# Fitting a nanobody to an acyl carrier protein

How does a binder grip a small, largely helical protein where oily side chains sit next to charged ones? It has to cover the hydrocarbon without burying a charge that lacks a partner. That was the problem posed by this site on an acyl carrier protein from Sphingomonadales.

Target sequence: MIADVLGLEAATVNEFTPETGLFGHLPELDSMAVAGLLTEMEDRLGFIIEDDDVDGEMLETYGGLLEFAHTKRVEA

Starting nanobody: QVQLVESGGGSVQPGESLRLSCQASGRIAIIVAMAWYRQAPGKQRELVARISFLGRLEYGDSAWGRFTISRDNTRNTVYLQMTSLNVEDTAVYYCNGFVLPNLDVFDLEEYWGRGTQVTVSS

In silico complex, binder last:
Amino acid sequence: MIADVLGLEAATVNEFTPETGLFGHLPELDSMAVAGLLTEMEDRLGFIIEDDDVDGEMLETYGGLLEFAHTKRVEA
Amino acid sequence: QVQLVESGGGSVQPGESLRLSCQASGRIAIIVAMAWYRQAPGKQRELVARISFLGRLEYGDSAWGRFTISRDNTRNTVYLQMTSLNVEDTAVYYCNGFVLPNLDVFDLEEYWGRGTQVTVSS
């Protein structure tokens, strides 16, 4: 569950929308937490994330994260 | 569970138009993306068109400005408007969807419809 990866309460994640701010908006989501999130996405969603796949825009909102996950699933 | 149900297929003559529909139903919090693929006899399945929830569009080579994908968020439905059909468009057209049943990105699931036959012949 993404709540466990980010150290958030499940109730907080249940309030997420595509516009919910992530990197730069959640104090808990620093660069170390980002690396952990990406690693868990690789493990659980079954794709490979390369260094040039990641930019700040993909992590700015939850919608950006979802779009990124979809793109990687399609490329796999 | 999520189901994708296609409709609108059929037989038409060259030059005619068809509109395909695909409705998603079931436990859905967010539809992340929906797409149309097609597979003709003896060929590999190929992308026809894709639309994401952010509105990003991707068209396969086969669409060549003749096909338009669109989405009706109020009905969880995606459409493929096909115009200027020719015999080479004869195929089974499949609906594909990436869906979240809840708000956890780790629960992202891919679904396929059963397909709808489109036949273009005189």

All structures and binding changes here were computed, and none was confirmed by measurement. Numbering runs sequentially along each chain and follows no antibody scheme.

Every substitution was made in the nanobody. Each mutant was built from the best design so far, the template, and was dropped unless it improved on it.

## Mutant 1

With Arg56His and Phe106His, there was reason to expect much weaker binding. No reliable pose emerged. In CDR2, Arg56 had only grazed target Glu67, but Phe106 in CDR3 had nestled among target Met1, Ile2, Val5, Glu40, Met41 and Arg44. A smaller, more polar ring probably suited that partly oily pocket poorly.

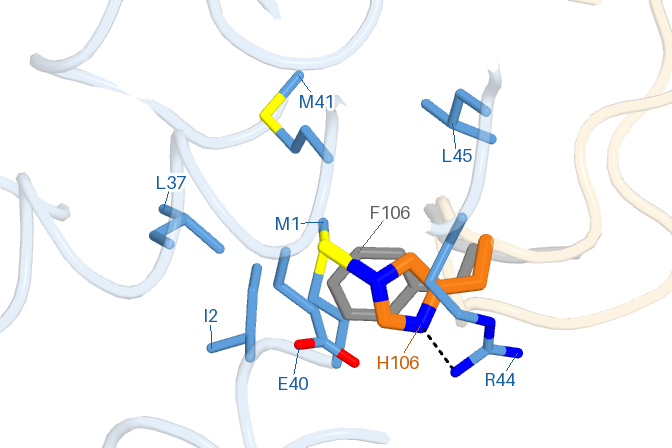
Phe106His beside target Met1, Ile2, Met41 and Arg44, with the old side chain gray, the new one orange and the target's residues blue. Dashes in these pictures mark polar contacts in a single prediction; the text counts only contacts that most of the models share.

## Mutant 2

Arg50Lys with Arg56Lys was predicted to lower affinity. Arg50, in CDR2, had rested against target His70 and Val74, and the mutant could not be placed with confidence. Both charges were kept, so arginine's reach or flat tip may have mattered.

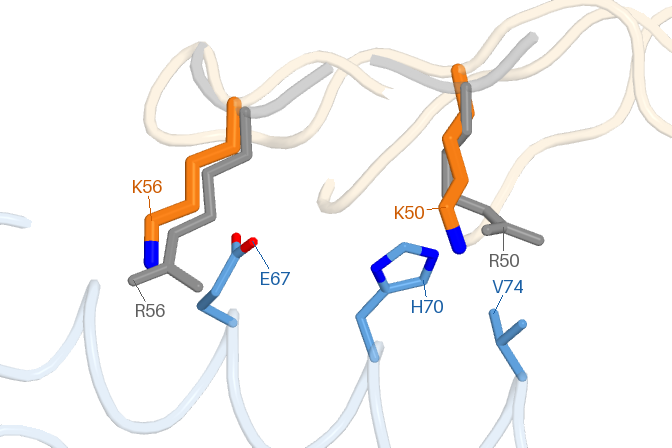
Arg50Lys and Arg56Lys with target Glu67, His70 and Val74.

## Mutant 3

The prediction for Val105Phe with Leu108Lys was, in short, much worse. These CDR3 residues had touched target Tyr62 and Leu66 (Val105) and Ala69 (Leu108), and each had made a backbone hydrogen bond. No dependable pose remained, perhaps because of the added bulk or the new charge.

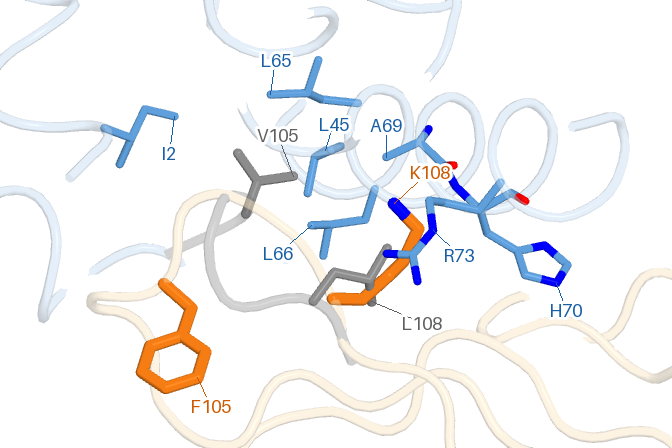
Val105Phe and Leu108Lys laid onto the template's pose, near target Ile2, Leu66, Ala69 and Arg73.

## Mutant 4

With Phe98Tyr and Val105Ile, the target was expected to be held far more tightly. Tyr98, in CDR3, kept the old ring's contacts with target His70, Arg73 and Val74. Ile105 retained target Tyr62 and Leu66 and also reached Ile2 and Leu65, suggesting that its extra carbon filled a hydrophobic gap. This mutant became the template.

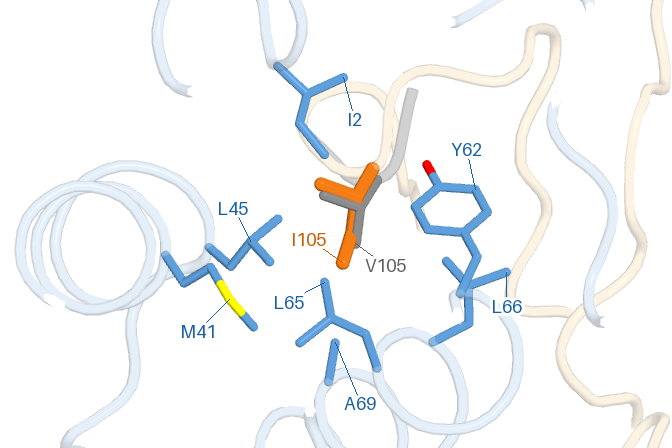
Val105Ile among target Ile2, Tyr62, Leu65 and Leu66.

## Mutant 5

Phe53Leu with Leu54Arg came out ahead of the template in predicted binding. In CDR2, Leu53 preserved the contacts with target Pro18, Gly63 and Leu66, and both new residues formed backbone hydrogen bonds to target Glu67. Arg54 added a salt bridge to that glutamate, a pairing leucine could not offer, while Ile105 picked up target Met41. Both substitutions were carried forward.

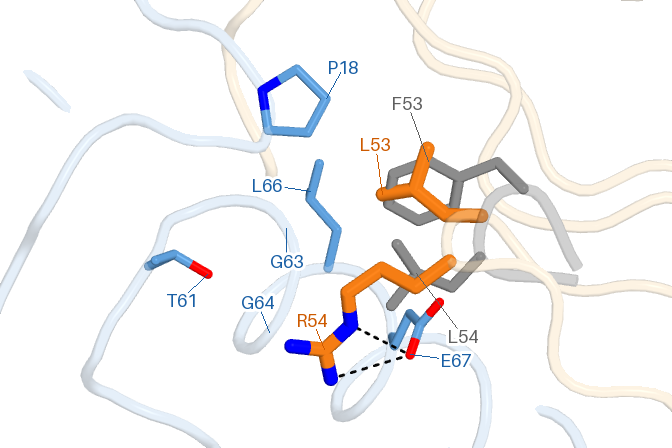
Phe53Leu and Leu54Arg near target Pro18, Gly63, Leu66 and Glu67.

## Mutant 6

Carrying Arg54Pro, Tyr98Pro, Phe106Tyr and Leu108Ile, the binder was predicted to engage far less readily. It had no convincing pose. Proline lacks a backbone NH and could replace neither the salt bridge to target Glu67 nor the ring against target His70, though no single culprit could be identified.

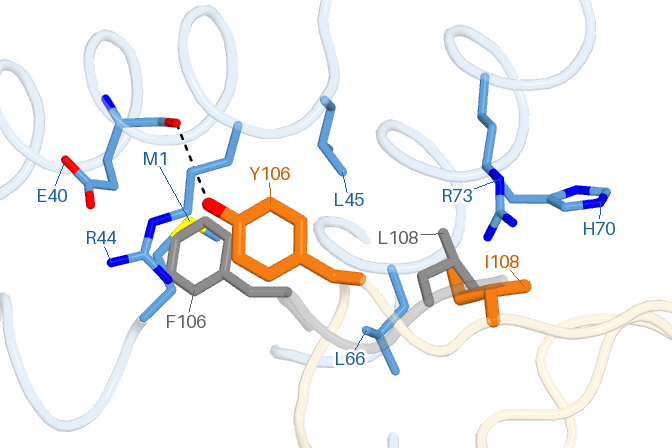
Phe106Tyr and Leu108Ile with target Met1, Glu40, Arg44 and Arg73.

## Mutant 7

Ile30Leu, Arg50Trp, Arg54Gln and Leu103Ala together gave reason to expect much weaker binding. Leu30, in CDR1, lost target Leu66, and Gln54 gave up the salt bridge and backbone bond to target Glu67. Ala103, in CDR3, no longer reached target Val13, Asn14 or Phe16. A new hydrogen bond from Trp50 to target His70 apparently could not compensate.

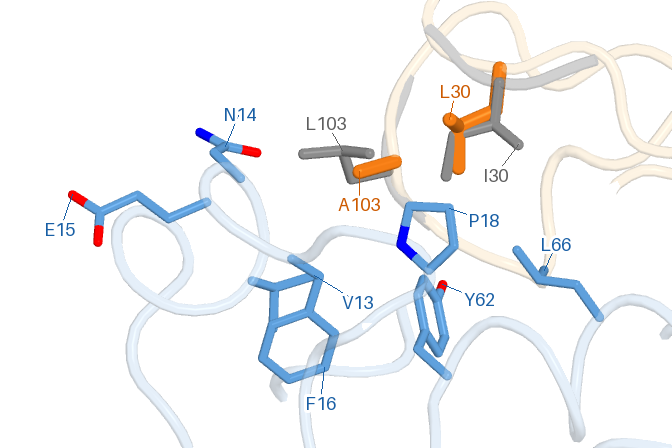
Leu103Ala and Ile30Leu near target Val13, Asn14, Phe16, Pro18 and Leu66.

## Mutant 8

The combination of Arg54Ser, Ile105Val, Phe106Asp and Leu108Asp was predicted to cut affinity sharply. No trustworthy pose was found. The salt bridge to target Glu67 was no longer possible, and Asp106 put a carboxylate where a ring had lain beside target Met41 and Glu40, plausibly a costly exchange.

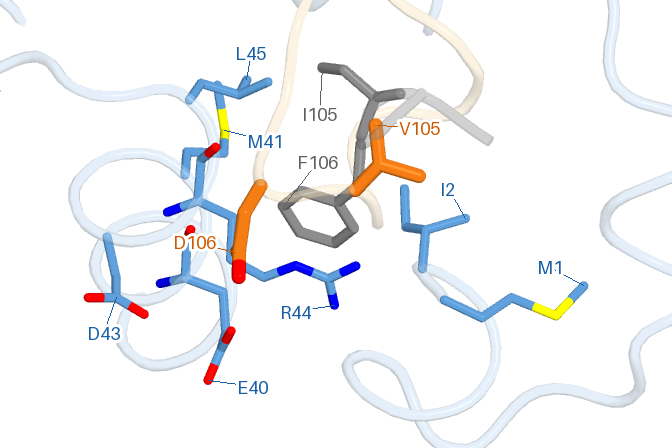
Ile105Val and Phe106Asp laid onto the template's pose, near target Ile2, Glu40, Met41 and Arg44.

## Mutant 9

For Ser52Gly with Tyr98Val, the computed verdict was far worse. Gly52, in CDR2, lost serine's hydrogen bond to target Glu67, and Val98 kept target His70 but fell short of Arg73 and Val74. Both smaller residues probably left this helix poorly covered.

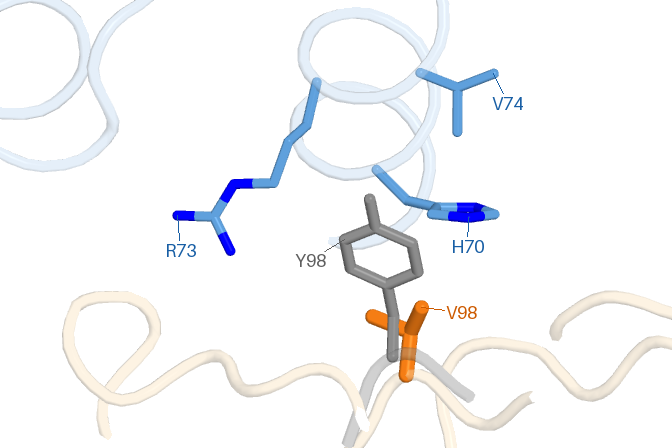
Tyr98Val facing target His70, Arg73 and Val74.

## Mutant 10

With Ser52Gly, Arg54Met, Leu100Phe and Asp104Trp, the expected hold on the target was much weaker. The pose was uncertain. Two polar side chains serving target Glu67 were gone, and in CDR3, bulky rings replaced Leu100, which had touched target Leu66, and Asp104, which had hydrogen-bonded to the target's Ile2 backbone. Any of these could have contributed.

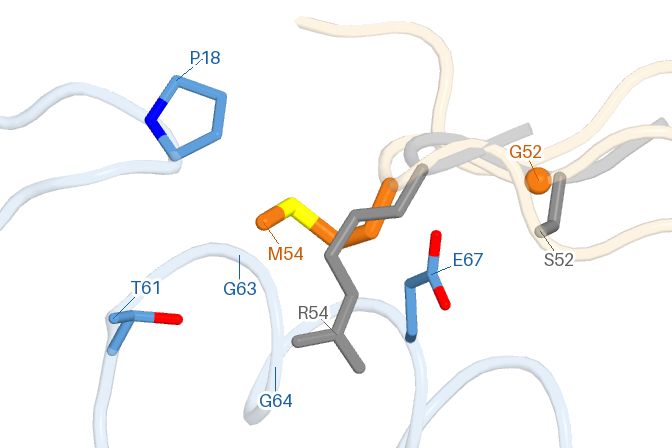
Arg54Met and Ser52Gly near target Gly63 and Glu67.

## Mutant 11

Leu103Phe with Ile105Tyr fell far behind the template in predicted binding. The complex could not be modelled reliably. Ile105 had fitted among target Ile2, Met41, Tyr62, Leu65 and Leu66, and as in mutant 3, a ring may have been too large there, although Phe103 could have shared the blame.

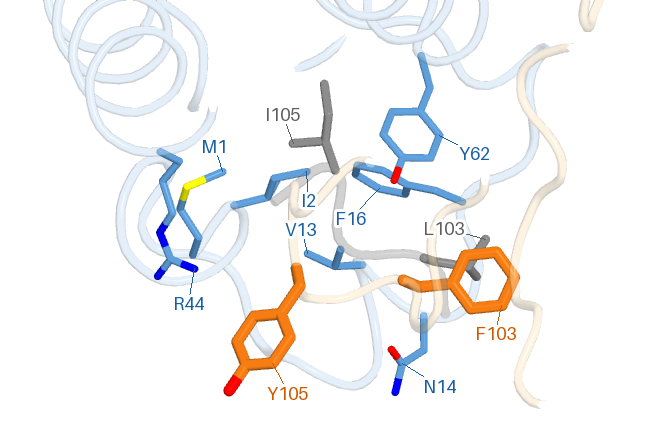
Leu103Phe and Ile105Tyr near target Ile2, Val13, Phe16 and Tyr62.

## Mutant 12

Given Ile30Leu, Arg54Leu, Tyr98Trp and Ile105Val, the binder was expected to bind much less readily. Trp98 kept tyrosine's partners, but Leu30 lost target Leu66 and Leu54 could not form the salt bridge to target Glu67. Val105 only brushed its pocket and lost its backbone bond to target Tyr62. New bonds from Asp104 to the target's N-terminal backbone seemingly did not offset this.

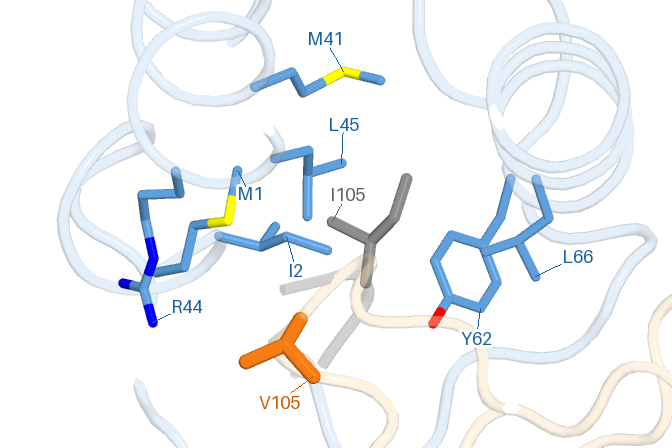
Ile105Val near target Ile2, Met41, Tyr62 and Leu66.

## Mutant 13

With Ile30Met, Ser52Leu, Leu57Ile and Leu103Arg, there was reason to expect stronger binding. Met30 added target Tyr62 to its contacts with Pro18 and Leu66, and Leu52 traded serine's hydrogen bond for packing against target Glu67 and His70. Arg103 exchanged its packing on target Val13 and Phe16 for a hydrogen bond to the Phe16 backbone. Ile57, in CDR2, made no lasting contact, while Ile105 gained target Ala69. The credit could not be divided, and all four entered the template.

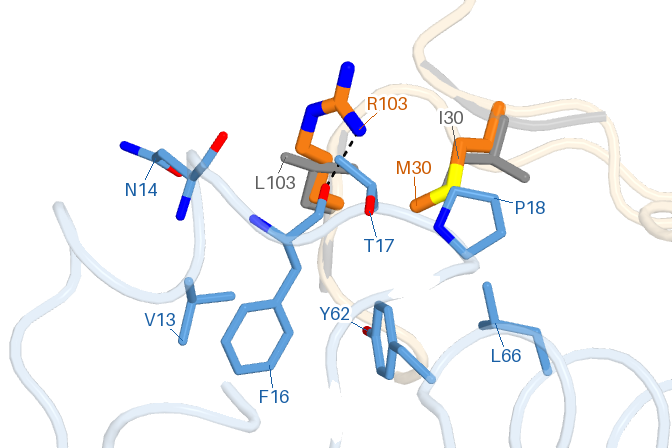
Leu103Arg and Ile30Met near target Asn14, Phe16, Pro18, Tyr62 and Leu66.

## Mutant 14

Leu52Tyr with Ile105Val was predicted to reduce affinity. Tyr52 touched the same target residues as leucine, whereas Val105 lost target Ile2, Met41, Leu65 and Ala69. An underfilled pocket seemed the likelier cause.

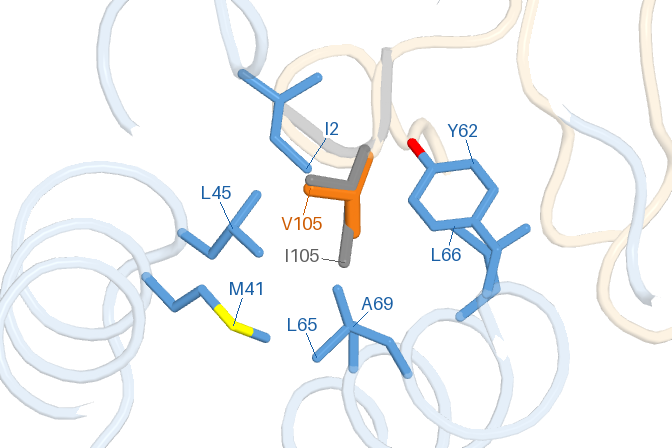
Ile105Val among target Ile2, Met41, Leu65 and Ala69.

## Mutant 15

In a word, Leu53Ile with Tyr98Phe was predicted to be neutral. Ile53 lost target Leu66 and the backbone bond to Glu67, while Phe98 kept all of tyrosine's partners. The hydroxyl therefore looked dispensable, hinting that Ile105 had mattered more in mutant 4. The template stayed unchanged.

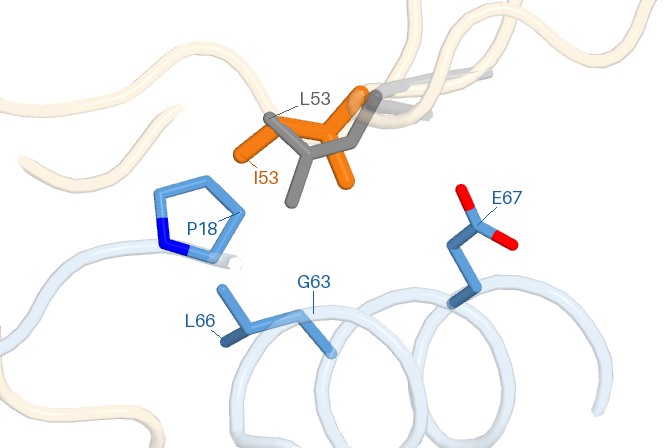
Leu53Ile near target Pro18, Leu66 and Glu67.

## Mutant 16

With Arg50Leu and Tyr98Thr, the modelled grip on the target was weaker. Leu50 scarcely reached target His70. Thr98 hydrogen-bonded to that histidine but lost target Arg73 and Val74, suggesting that one polar bond was a poor trade for broad coverage.

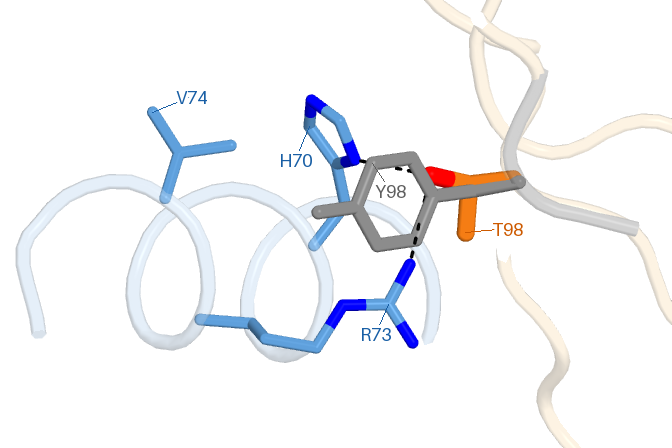
Tyr98Thr facing target His70, Arg73 and Val74.

## Mutant 17

Tyr98Leu with Phe106Glu finished far behind the template in predicted binding. Leu98 lost target Val74. Glu106 formed a salt bridge with target Arg44 and a hydrogen bond to the Met1 backbone, but abandoned Ile2, Val5, Glu40 and Met41. Pairing a charge apparently could not replace filling the pocket.

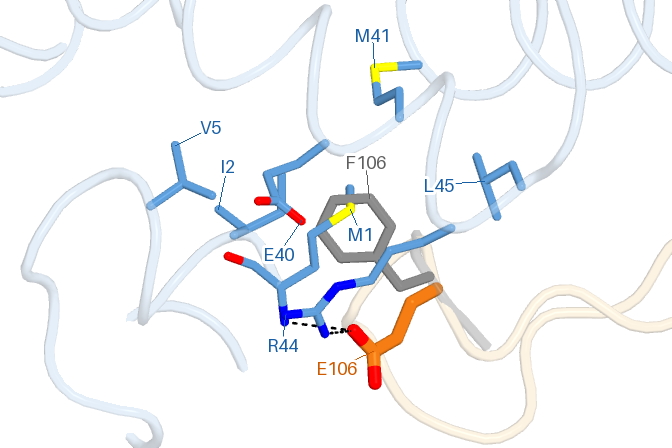
Phe106Glu among target Met1, Ile2, Val5, Met41 and Arg44.

## Mutant 18

Bearing Tyr98Trp and Asp104His, the binder was predicted to bind far less readily. Trp98 retained tyrosine's contacts, but His104 left target Met1 and Ile2 for Val13 and Asn14. Ile105 and Phe106 both lost target Ile2 as well, so Asp104's hydrogen bond may have been holding this stretch of CDR3 in place.

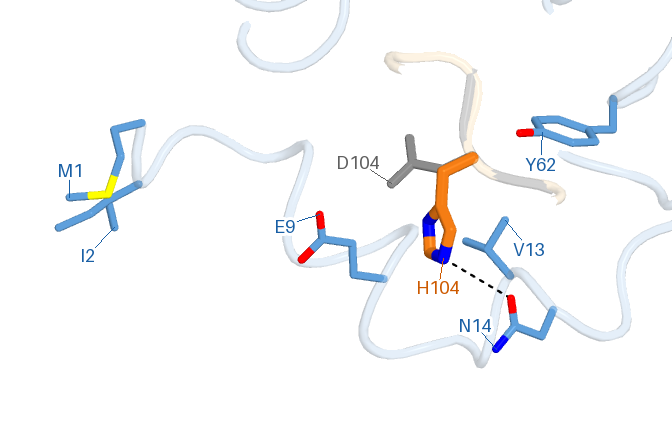
Asp104His near target Met1, Ile2, Val13 and Asn14.

## What the target wants

The best design was mutant 13, which also carried the substitutions of mutants 4 and 5. It had a confidently modelled interface and was predicted to bind far better than the starting nanobody.

Final sequence: QVQLVESGGGSVQPGESLRLSCQASGRIAMIVAMAWYRQAPGKQRELVARILLRGRIEYGDSAWGRFTISRDNTRNTVYLQMTSLNVEDTAVYYCNGYVLPNRDIFDLEEYWGRGTQVTVSS

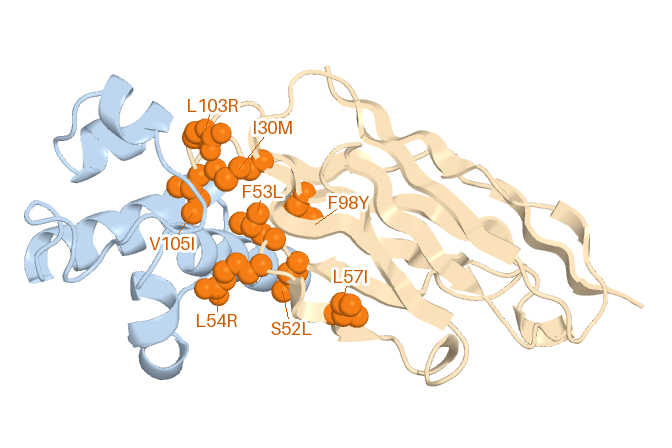
The final complex, with the target pale blue, the binder pale orange and side chains that differ from the start shown as orange spheres.

Because substitutions always came in groups, the preferences at single positions remain inferences. In CDR3, the predictions favored Ile105 in the hydrophobic pocket lined by target Ile2, Met41, Tyr62 and Leu65, with Phe106 filling the space beside it and Asp104 bonded to the target's Ile2 backbone. Position 98 did best with tyrosine or phenylalanine spanning target His70, Arg73 and Val74.

In CDR2, they favored Arg54 paired with target Glu67, Arg50 against target His70, and medium-sized aliphatic residues at 52 and 53. Long, flexible side chains suited the edge of the site, with Met30 reaching target Pro18 and Tyr62, and Arg103 reaching the target's Phe16 backbone.

The predictions argued against valine or an aromatic ring at 105, polar or charged residues at 106, small residues or tryptophan at 98, and giving up Arg50, Arg54 or Asp104. On the whole, they favored polar bonds added around well-filled pockets over those gained by emptying them.